# Design review: a minibinder for an NTF2 fold domain-containing protein

The target was an NTF2 fold domain-containing protein from Anaerolineaceae.

Target sequence: MEKHIYDQICSQIHKKYPAVKNSKPEIKAQPNGDYLLIFGASQKTANGHSLSTILRVTADENGKIKKVSSSR

Starting binder: GNADFDAEYGEIEQTLSLKGGERIRFLTPLSDFAGKDLEIVDANYSPVKKKVYLLYYDKDKKRYLLIIVDVSDAEVENN

All structures and binding changes described here were predicted computationally, not observed in experiments.

## 1. E11R/E13D/T15E

The binder's Glu11, Glu13 and Thr15, on its first strand, paired backbone to backbone with target Ser70, Ile54 and Ser52. Relative to the starting parent, E11R/E13D/T15E seemed to leave predicted complex formation unaffected and was not kept. The pairing survived, probably because it depended little on these side chains, and Asp13 added a hydrogen bond to target Ser71.

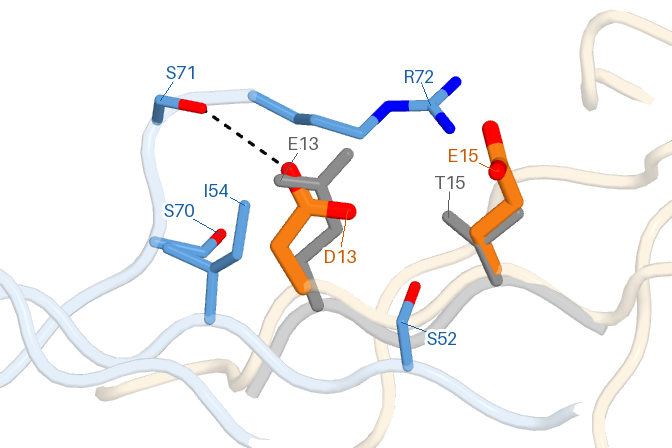
E13D and T15E, with old side chains gray, new ones orange, and target Ser52, Ile54, Ser70, Ser71 and Arg72 blue. Dashes in these pictures mark polar contacts in a single prediction; the text counts only contacts that most of the models share.

## 2. L16N/L18Y/G35E

On the first strand, Leu16 grazed target His49, Ser50 and Leu51, and Leu18 rested against His49; loop residue Gly35 bonded to the backbone of target Lys16. In the model, L16N/L18Y/G35E rendered the binder far less sticky, and the parent stayed. No reliable bound arrangement emerged, so contacts could not explain the loss.

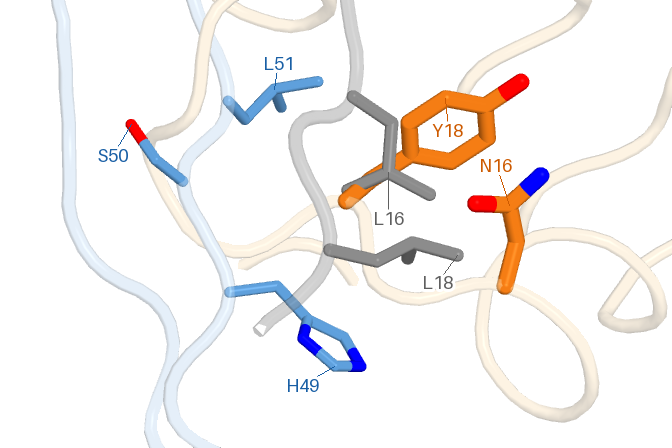
L18Y and L16N, overlaid on the parent's pose, beside target His49, Ser50 and Leu51.

## 3. D37N/N44D

Loop residue Asp37 formed a salt bridge with target Lys21, and third-strand Asn44 hydrogen-bonded to target Asn47. The D37N/N44D variant was predicted to bind on par with the parent and was set aside. Both interactions disappeared, while binder Phe5 settled against target Ile65 and Val68. Either the polar contacts were worth little or the new packing compensated.

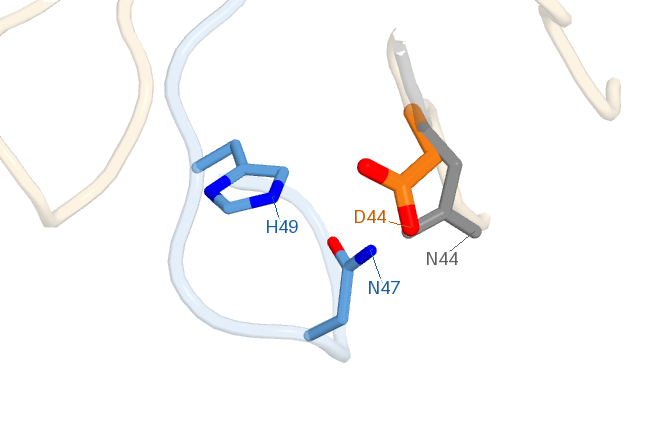
N44D beside target Asn47 and His49.

## 4. L16N/K19E

Binder Leu16 lay loosely along target His49 to Leu51, while loop residue Lys19 leaned on target Gly48 and His49, with a backbone hydrogen bond to the latter. Placed in the parent, L16N/K19E seemed unfavorable to modelled binding and was dropped. Glu19 only brushed His49, and binder Leu18 lost its packing there. Either replacement may have loosened this end of the strand.

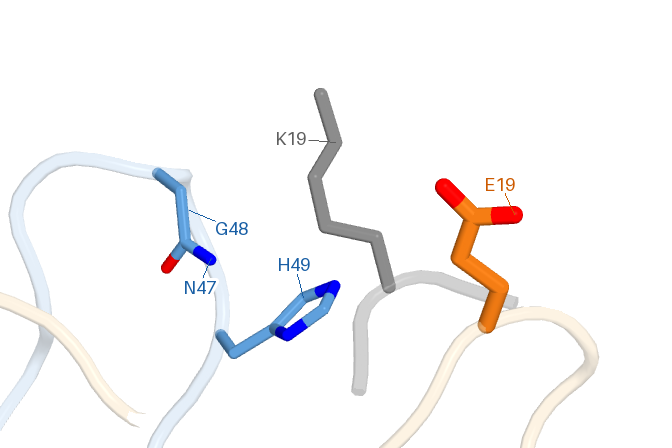
K19E beside target Asn47, Gly48 and His49.

## 5. E11Y/K36R/N44D

In the binder, Glu11 paired with target Ser70, loop residue Lys36 grazed target Pro18, and Asn44 bonded to target Asn47. Relative to the parent, E11Y/K36R/N44D was predicted to favor complex formation, and it became the new parent. Tyr11 kept the backbone pairing, Arg36 lightly touched target Pro18 and Ala19, and Asp44 lost the hydrogen bond. These contacts did not explain the gain, although tyrosine generally suits strands better than glutamate.

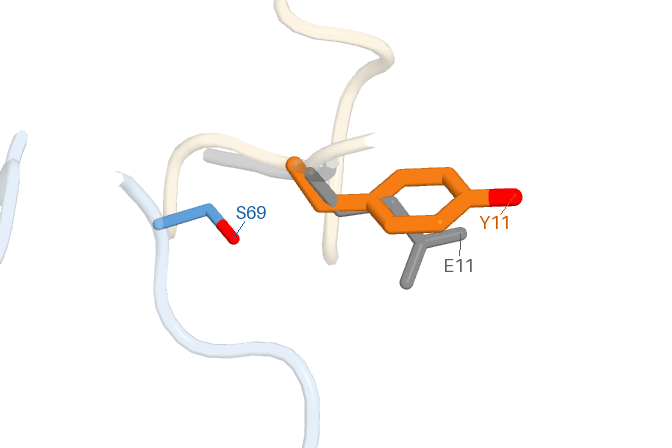
E11Y beside target Ser69.

## 6. T15S/L27I

Binder Thr15 paired with target Ser52, and second-strand Leu27 just reached target Ser70. T15S/L27I left the modelled binder no more or less sticky and was not retained. Ser15 preserved the backbone bond and Ile27 skimmed target Arg72, suggesting that these conservative replacements disturbed nothing essential.

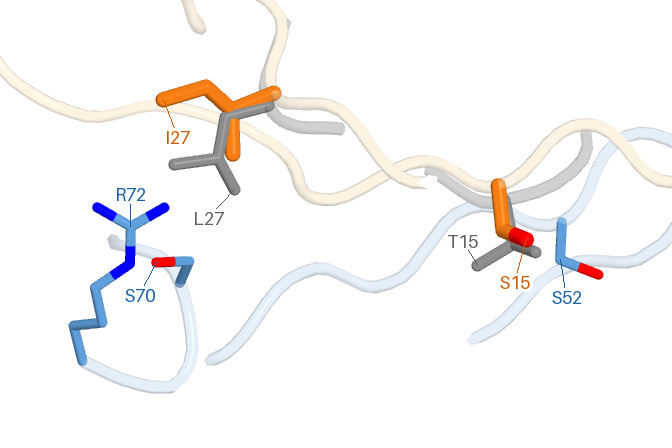
T15S and L27I with target Ser52, Ser70 and Arg72.

## 7. F33Q/A43E/Y56L

Loop residue Phe33 grazed target Lys16 to Ala19, third-strand Ala43 made a backbone hydrogen bond to target Asn47, and fourth-strand Tyr56 brushed target Leu51. The F33Q/A43E/Y56L variant was expected to bind much more weakly and was discarded. Glu43 gained hydrogen bonds to target Thr45 and His49, but Leu56 had no lasting contact, and binder Glu13 lost its salt bridge to target Arg56. Removing two aromatics may have unsettled the binder's fold, or the charge at 43 may have fitted poorly.

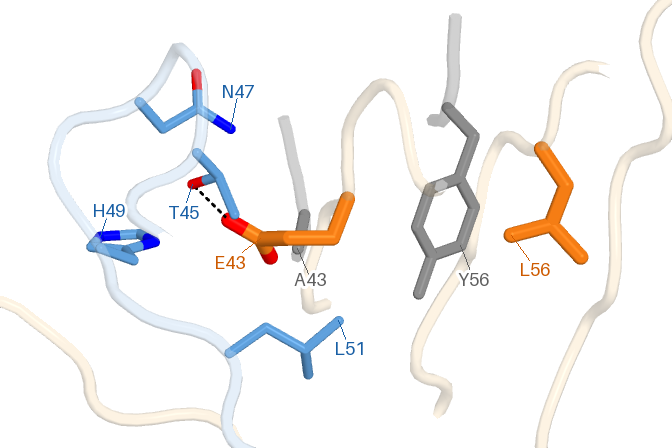
A43E and Y56L with target Thr45, Asn47, His49 and Leu51.

## 8. A7D/D42M

Loop residue Ala7 sat against target Tyr17 and Val68, and third-strand Asp42 both packed and hydrogen-bonded with target Asn47. In the parent, A7D/D42M appeared favorable to computed binding and was carried forward. Asp7 made no steady contact, and Met42 kept only the packing. Methionine may have covered Asn47 without the cost of stripping water from a carboxylate, although its effect was not isolated.

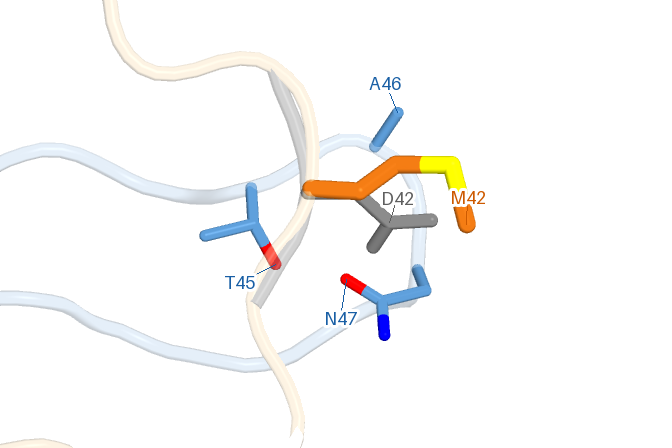
D42M beside target Thr45, Ala46 and Asn47.

## 9. L18Y/L27H

Binder Leu18 lay against target His49, and Leu27 grazed target Ser70. Relative to the parent, L18Y/L27H left predicted complex formation about the same and was not adopted. Tyr18 packed against His49 and made a backbone hydrogen bond to it, while binder Lys19 lost its contacts, plausibly an even trade. His27 stayed peripheral.

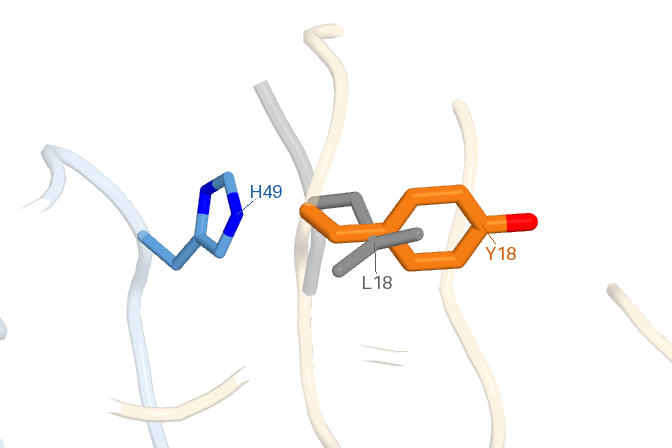
L18Y beside target His49.

## 10. L16T/L30F/A34S

Binder Leu16 skimmed target His49 to Leu51. Loop residue Leu30 nestled among target Tyr17, Leu55 and Val68, and binder Ala34 also met Tyr17. In the model, L16T/L30F/A34S made the binder much less sticky, so the parent stood. Phe30 kept the same partners, but Ser34 left Tyr17 and binder Leu54 came off target Leu51. Added bulk or polarity probably spoiled the hydrophobic fit.

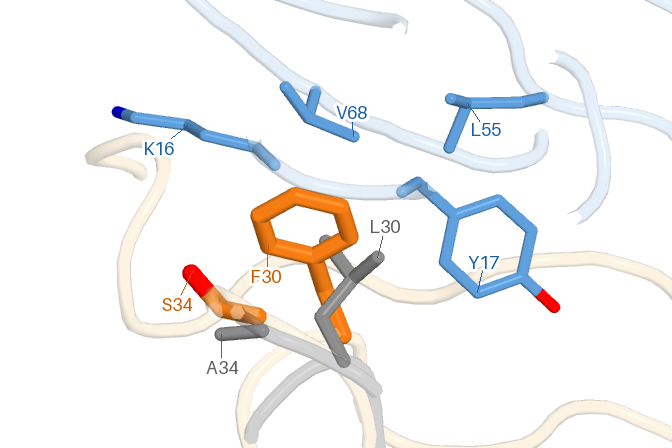
L30F and A34S with target Lys16, Tyr17, Leu55 and Val68.

## 11. A43N/D44H

Binder Ala43 bonded through its backbone to target Asn47, and Asp44 brushed target Asn47 and His49. The A43N/D44H variant showed predicted binding on par with the parent and was not kept. Asn43 added hydrogen bonds to target Thr45, Asn47 and His49, while His44 made no lasting contact. Desolvation and the loss of binder Lys19's contacts may have cancelled any benefit.

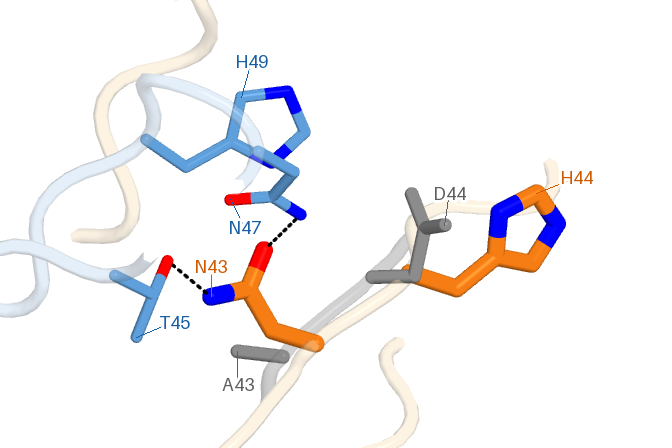
A43N and D44H with target Thr45, Asn47 and His49.

## 12. E13F/L30F

Binder Glu13 paired with target Ile54 and bridged to target Arg56, while Leu30 occupied the target's Tyr17, Leu55 and Val68 patch. Placed in the parent, E13F/L30F seemed unfavorable to predicted binding and was dropped. The pose shifted, taking Phe13 to target Ser70 and Phe30 to target Tyr17, Pro18 and Ala19. Losing the acid or enlarging the leucine likely disturbed the strand's alignment.

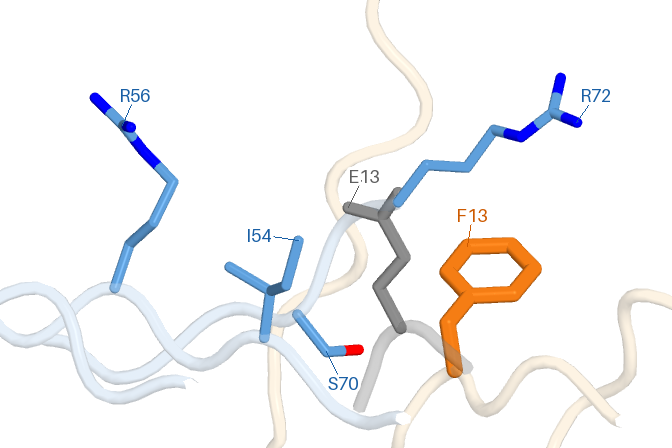
E13F with target Ile54, Arg56, Ser70 and Arg72.

## 13. R36Q/M42S

Binder Arg36 grazed target Pro18, and Met42 covered target Asn47. Relative to the parent, R36Q/M42S was computed to disfavor complex formation and was set aside. Gln36 stayed marginal, and Ser42 exchanged packing for a hydrogen bond to Asn47. As in design 8, packing seemed more useful here than polar bonding, though losing the arginine could also have mattered.

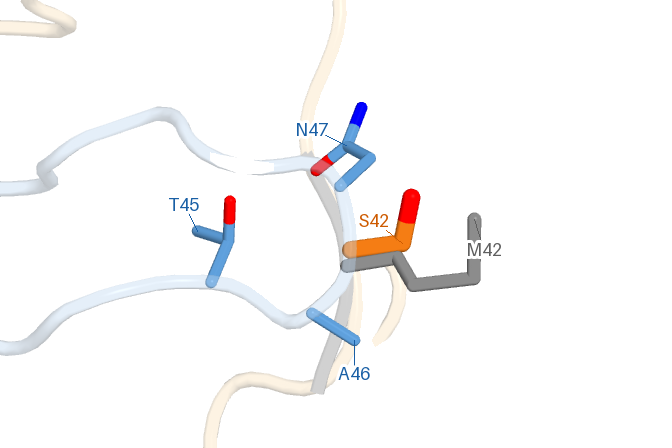
M42S beside target Thr45, Ala46 and Asn47.

## 14. K19Q/A34F/R36W

In the binder's loops, Lys19 engaged target Gly48 and His49, Ala34 met target Tyr17, and Arg36 brushed target Pro18. K19Q/A34F/R36W rendered the modelled binder less sticky and was not retained. Gln19 and Trp36 reproduced the old contacts, but Phe34 only grazed Tyr17, and binder Leu30 left target Leu55. Phenylalanine may have been too large for alanine's place.

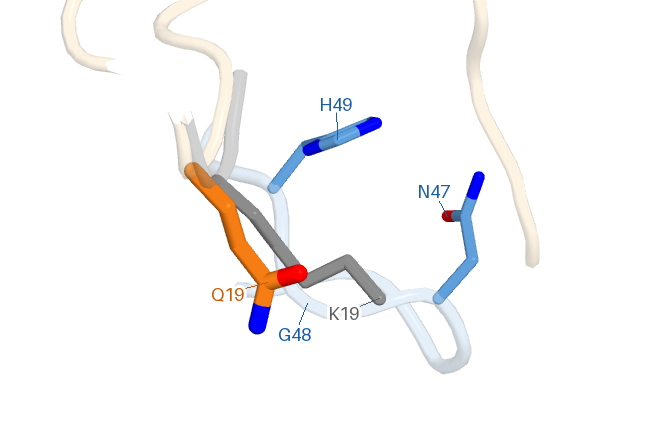
K19Q beside target Asn47, Gly48 and His49.

## 15. K19H/R36H/A43L

Binder Lys19 leaned on target Gly48 and His49, Arg36 skimmed target Pro18, and Ala43 bonded to target Asn47. The K19H/R36H/A43L variant was predicted to bind far more weakly and was discarded. His19 kept only its backbone bond. Leu43 pressed against target Thr45, His49, Ser50 and Leu51, but its bond to Asn47 vanished, as did binder Val41's to target Ala46. The bulky nonpolar side chain may have pried the third strand away.

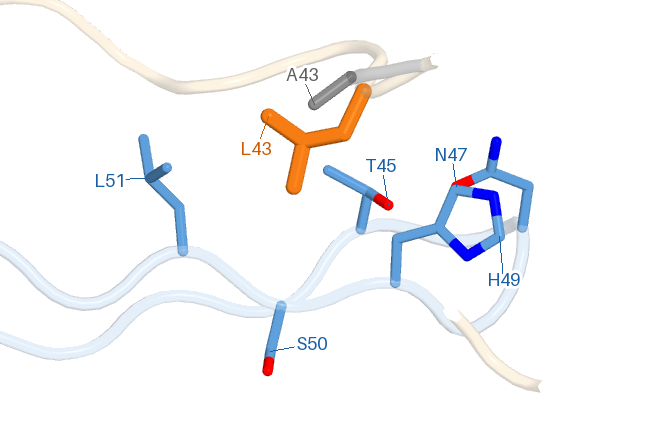
A43L with target Thr45, Asn47, His49, Ser50 and Leu51.

## 16. L30Q/D37M

Binder Leu30 contacted target Tyr17, Leu55 and Val68, while Asp37 touched target Pro18 and bridged to target Lys21. In the parent, L30Q/D37M appeared unfavorable to computed binding and was dropped. Gln30 hydrogen-bonded to Tyr17 but left both aliphatic partners, and Met37 lost the salt bridge. Since design 3 had tolerated losing that bridge, the polar residue at 30 was the likelier cause.

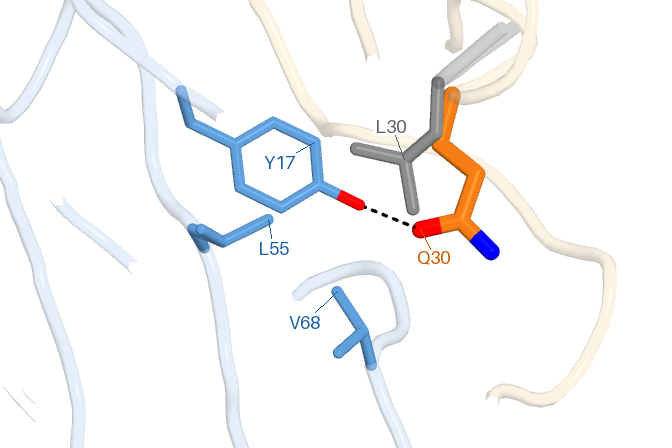
L30Q with target Tyr17, Leu55 and Val68.

## 17. Q14L/G35N

First-strand Gln14 touched target Leu51 and hydrogen-bonded to target Thr53, and binder Gly35 bonded to the backbone of target Lys16. Relative to the parent, Q14L/G35N was predicted to favor complex formation and was carried forward. Leu14 packed against Thr53, Asn35 kept the backbone bond, and binder Tyr11 gained one to target Ser69. Leucine may have suited threonine's methyl group, but neither replacement was tested alone.

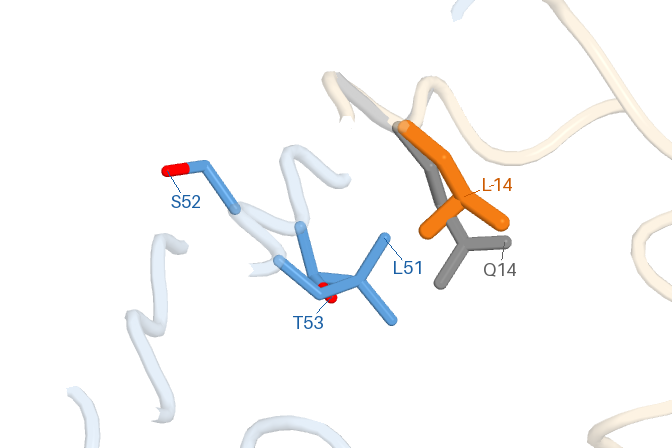
Q14L beside target Leu51, Ser52 and Thr53.

## 18. L18I/A34G

Binder Leu18 rested on target His49, and Ala34 on target Tyr17. In the model, L18I/A34G made the binder far less sticky, and the parent stayed. Ile18 still met His49, but Gly34 lost Tyr17 and binder Asn35 lost its bond to target Lys16. Removing alanine's methyl group probably cost both packing and loop rigidity, though isoleucine may have contributed.

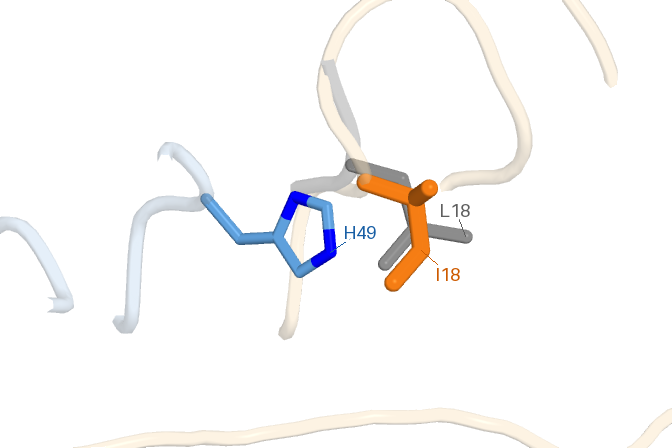
L18I beside target His49.

## 19. E13K/L18P/L54Q

Binder Glu13 engaged target Ile54 and Arg56, Leu18 met target His49, and fourth-strand Leu54 lay against target Leu51. The E13K/L18P/L54Q variant was expected to bind much more weakly and was discarded. Lys13 made backbone bonds to target Thr53 and Ser70 instead, Pro18 stayed on His49, and Gln54 scarcely reached Leu51. Repulsion from Arg56, proline in a strand and lost hydrophobic packing were all plausible causes.

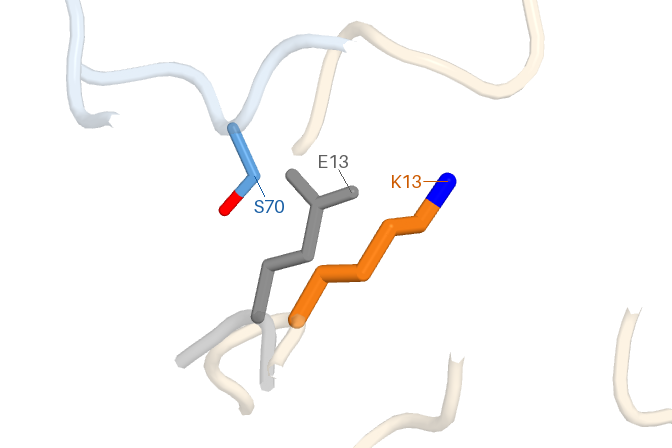
E13K beside target Ser70, with the parent overlaid on the new pose.

## The best design and what the target wanted

Design 17 was best overall, combining A7D/E11Y/Q14L/G35N/K36R/D42M/N44D. It was predicted to bind far better than the start, through a confidently modelled interface.

Final binder: GNADFDDEYGYIELTLSLKGGERIRFLTPLSDFANRDLEIVMADYSPVKKKVYLLYYDKDKKRYLLIIVDVSDAEVENN

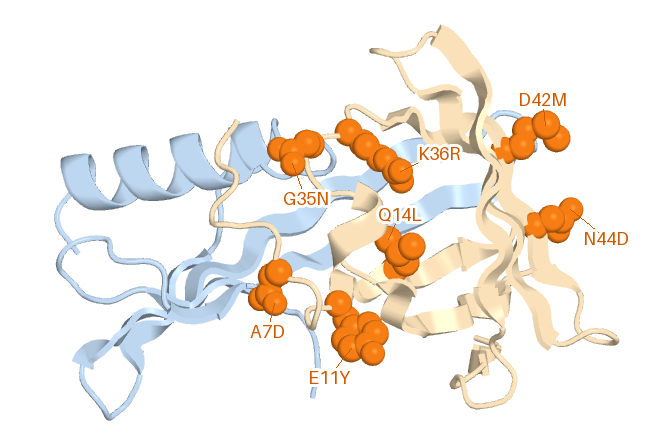
The final complex, with the target pale blue, the binder pale orange and side chains that differ from the start as orange spheres.

The predictions favored a first strand whose backbone, at binder positions 11, 13, 15 and 17, paired with target Ser70, Ile54, Ser52 and Ser50. Side-chain preferences were inferred, since replacements always came in groups. Positions 11 and 15 tolerated variety, while 13 did best as an acid near target Arg56.

Around that strand, the predictions favored moderately sized nonpolar side chains: Ile12 and Leu14 on target Thr53, Leu16, Ile40 and Leu54 on target Leu51, and Met42 on target Asn47. Leucine or tyrosine at 18 suited target His49. Binder Leu30 and Ala34 covered target Tyr17, and every design that changed either fared worse. So did every design that replaced binder Lys19 or Arg36, though their contacts did not show why.

The predictions argued against polar residues at binder positions 16, 30 and 54, aromatics at 13, 30 and 34, glycine or serine at 34, lysine at 13 and proline at 18. Position 43 accepted alanine or asparagine, whereas glutamate and leucine accompanied large losses. Extra side-chain hydrogen bonds did not by themselves improve predicted binding; intact backbone pairing and well-fitted packing appeared to matter more.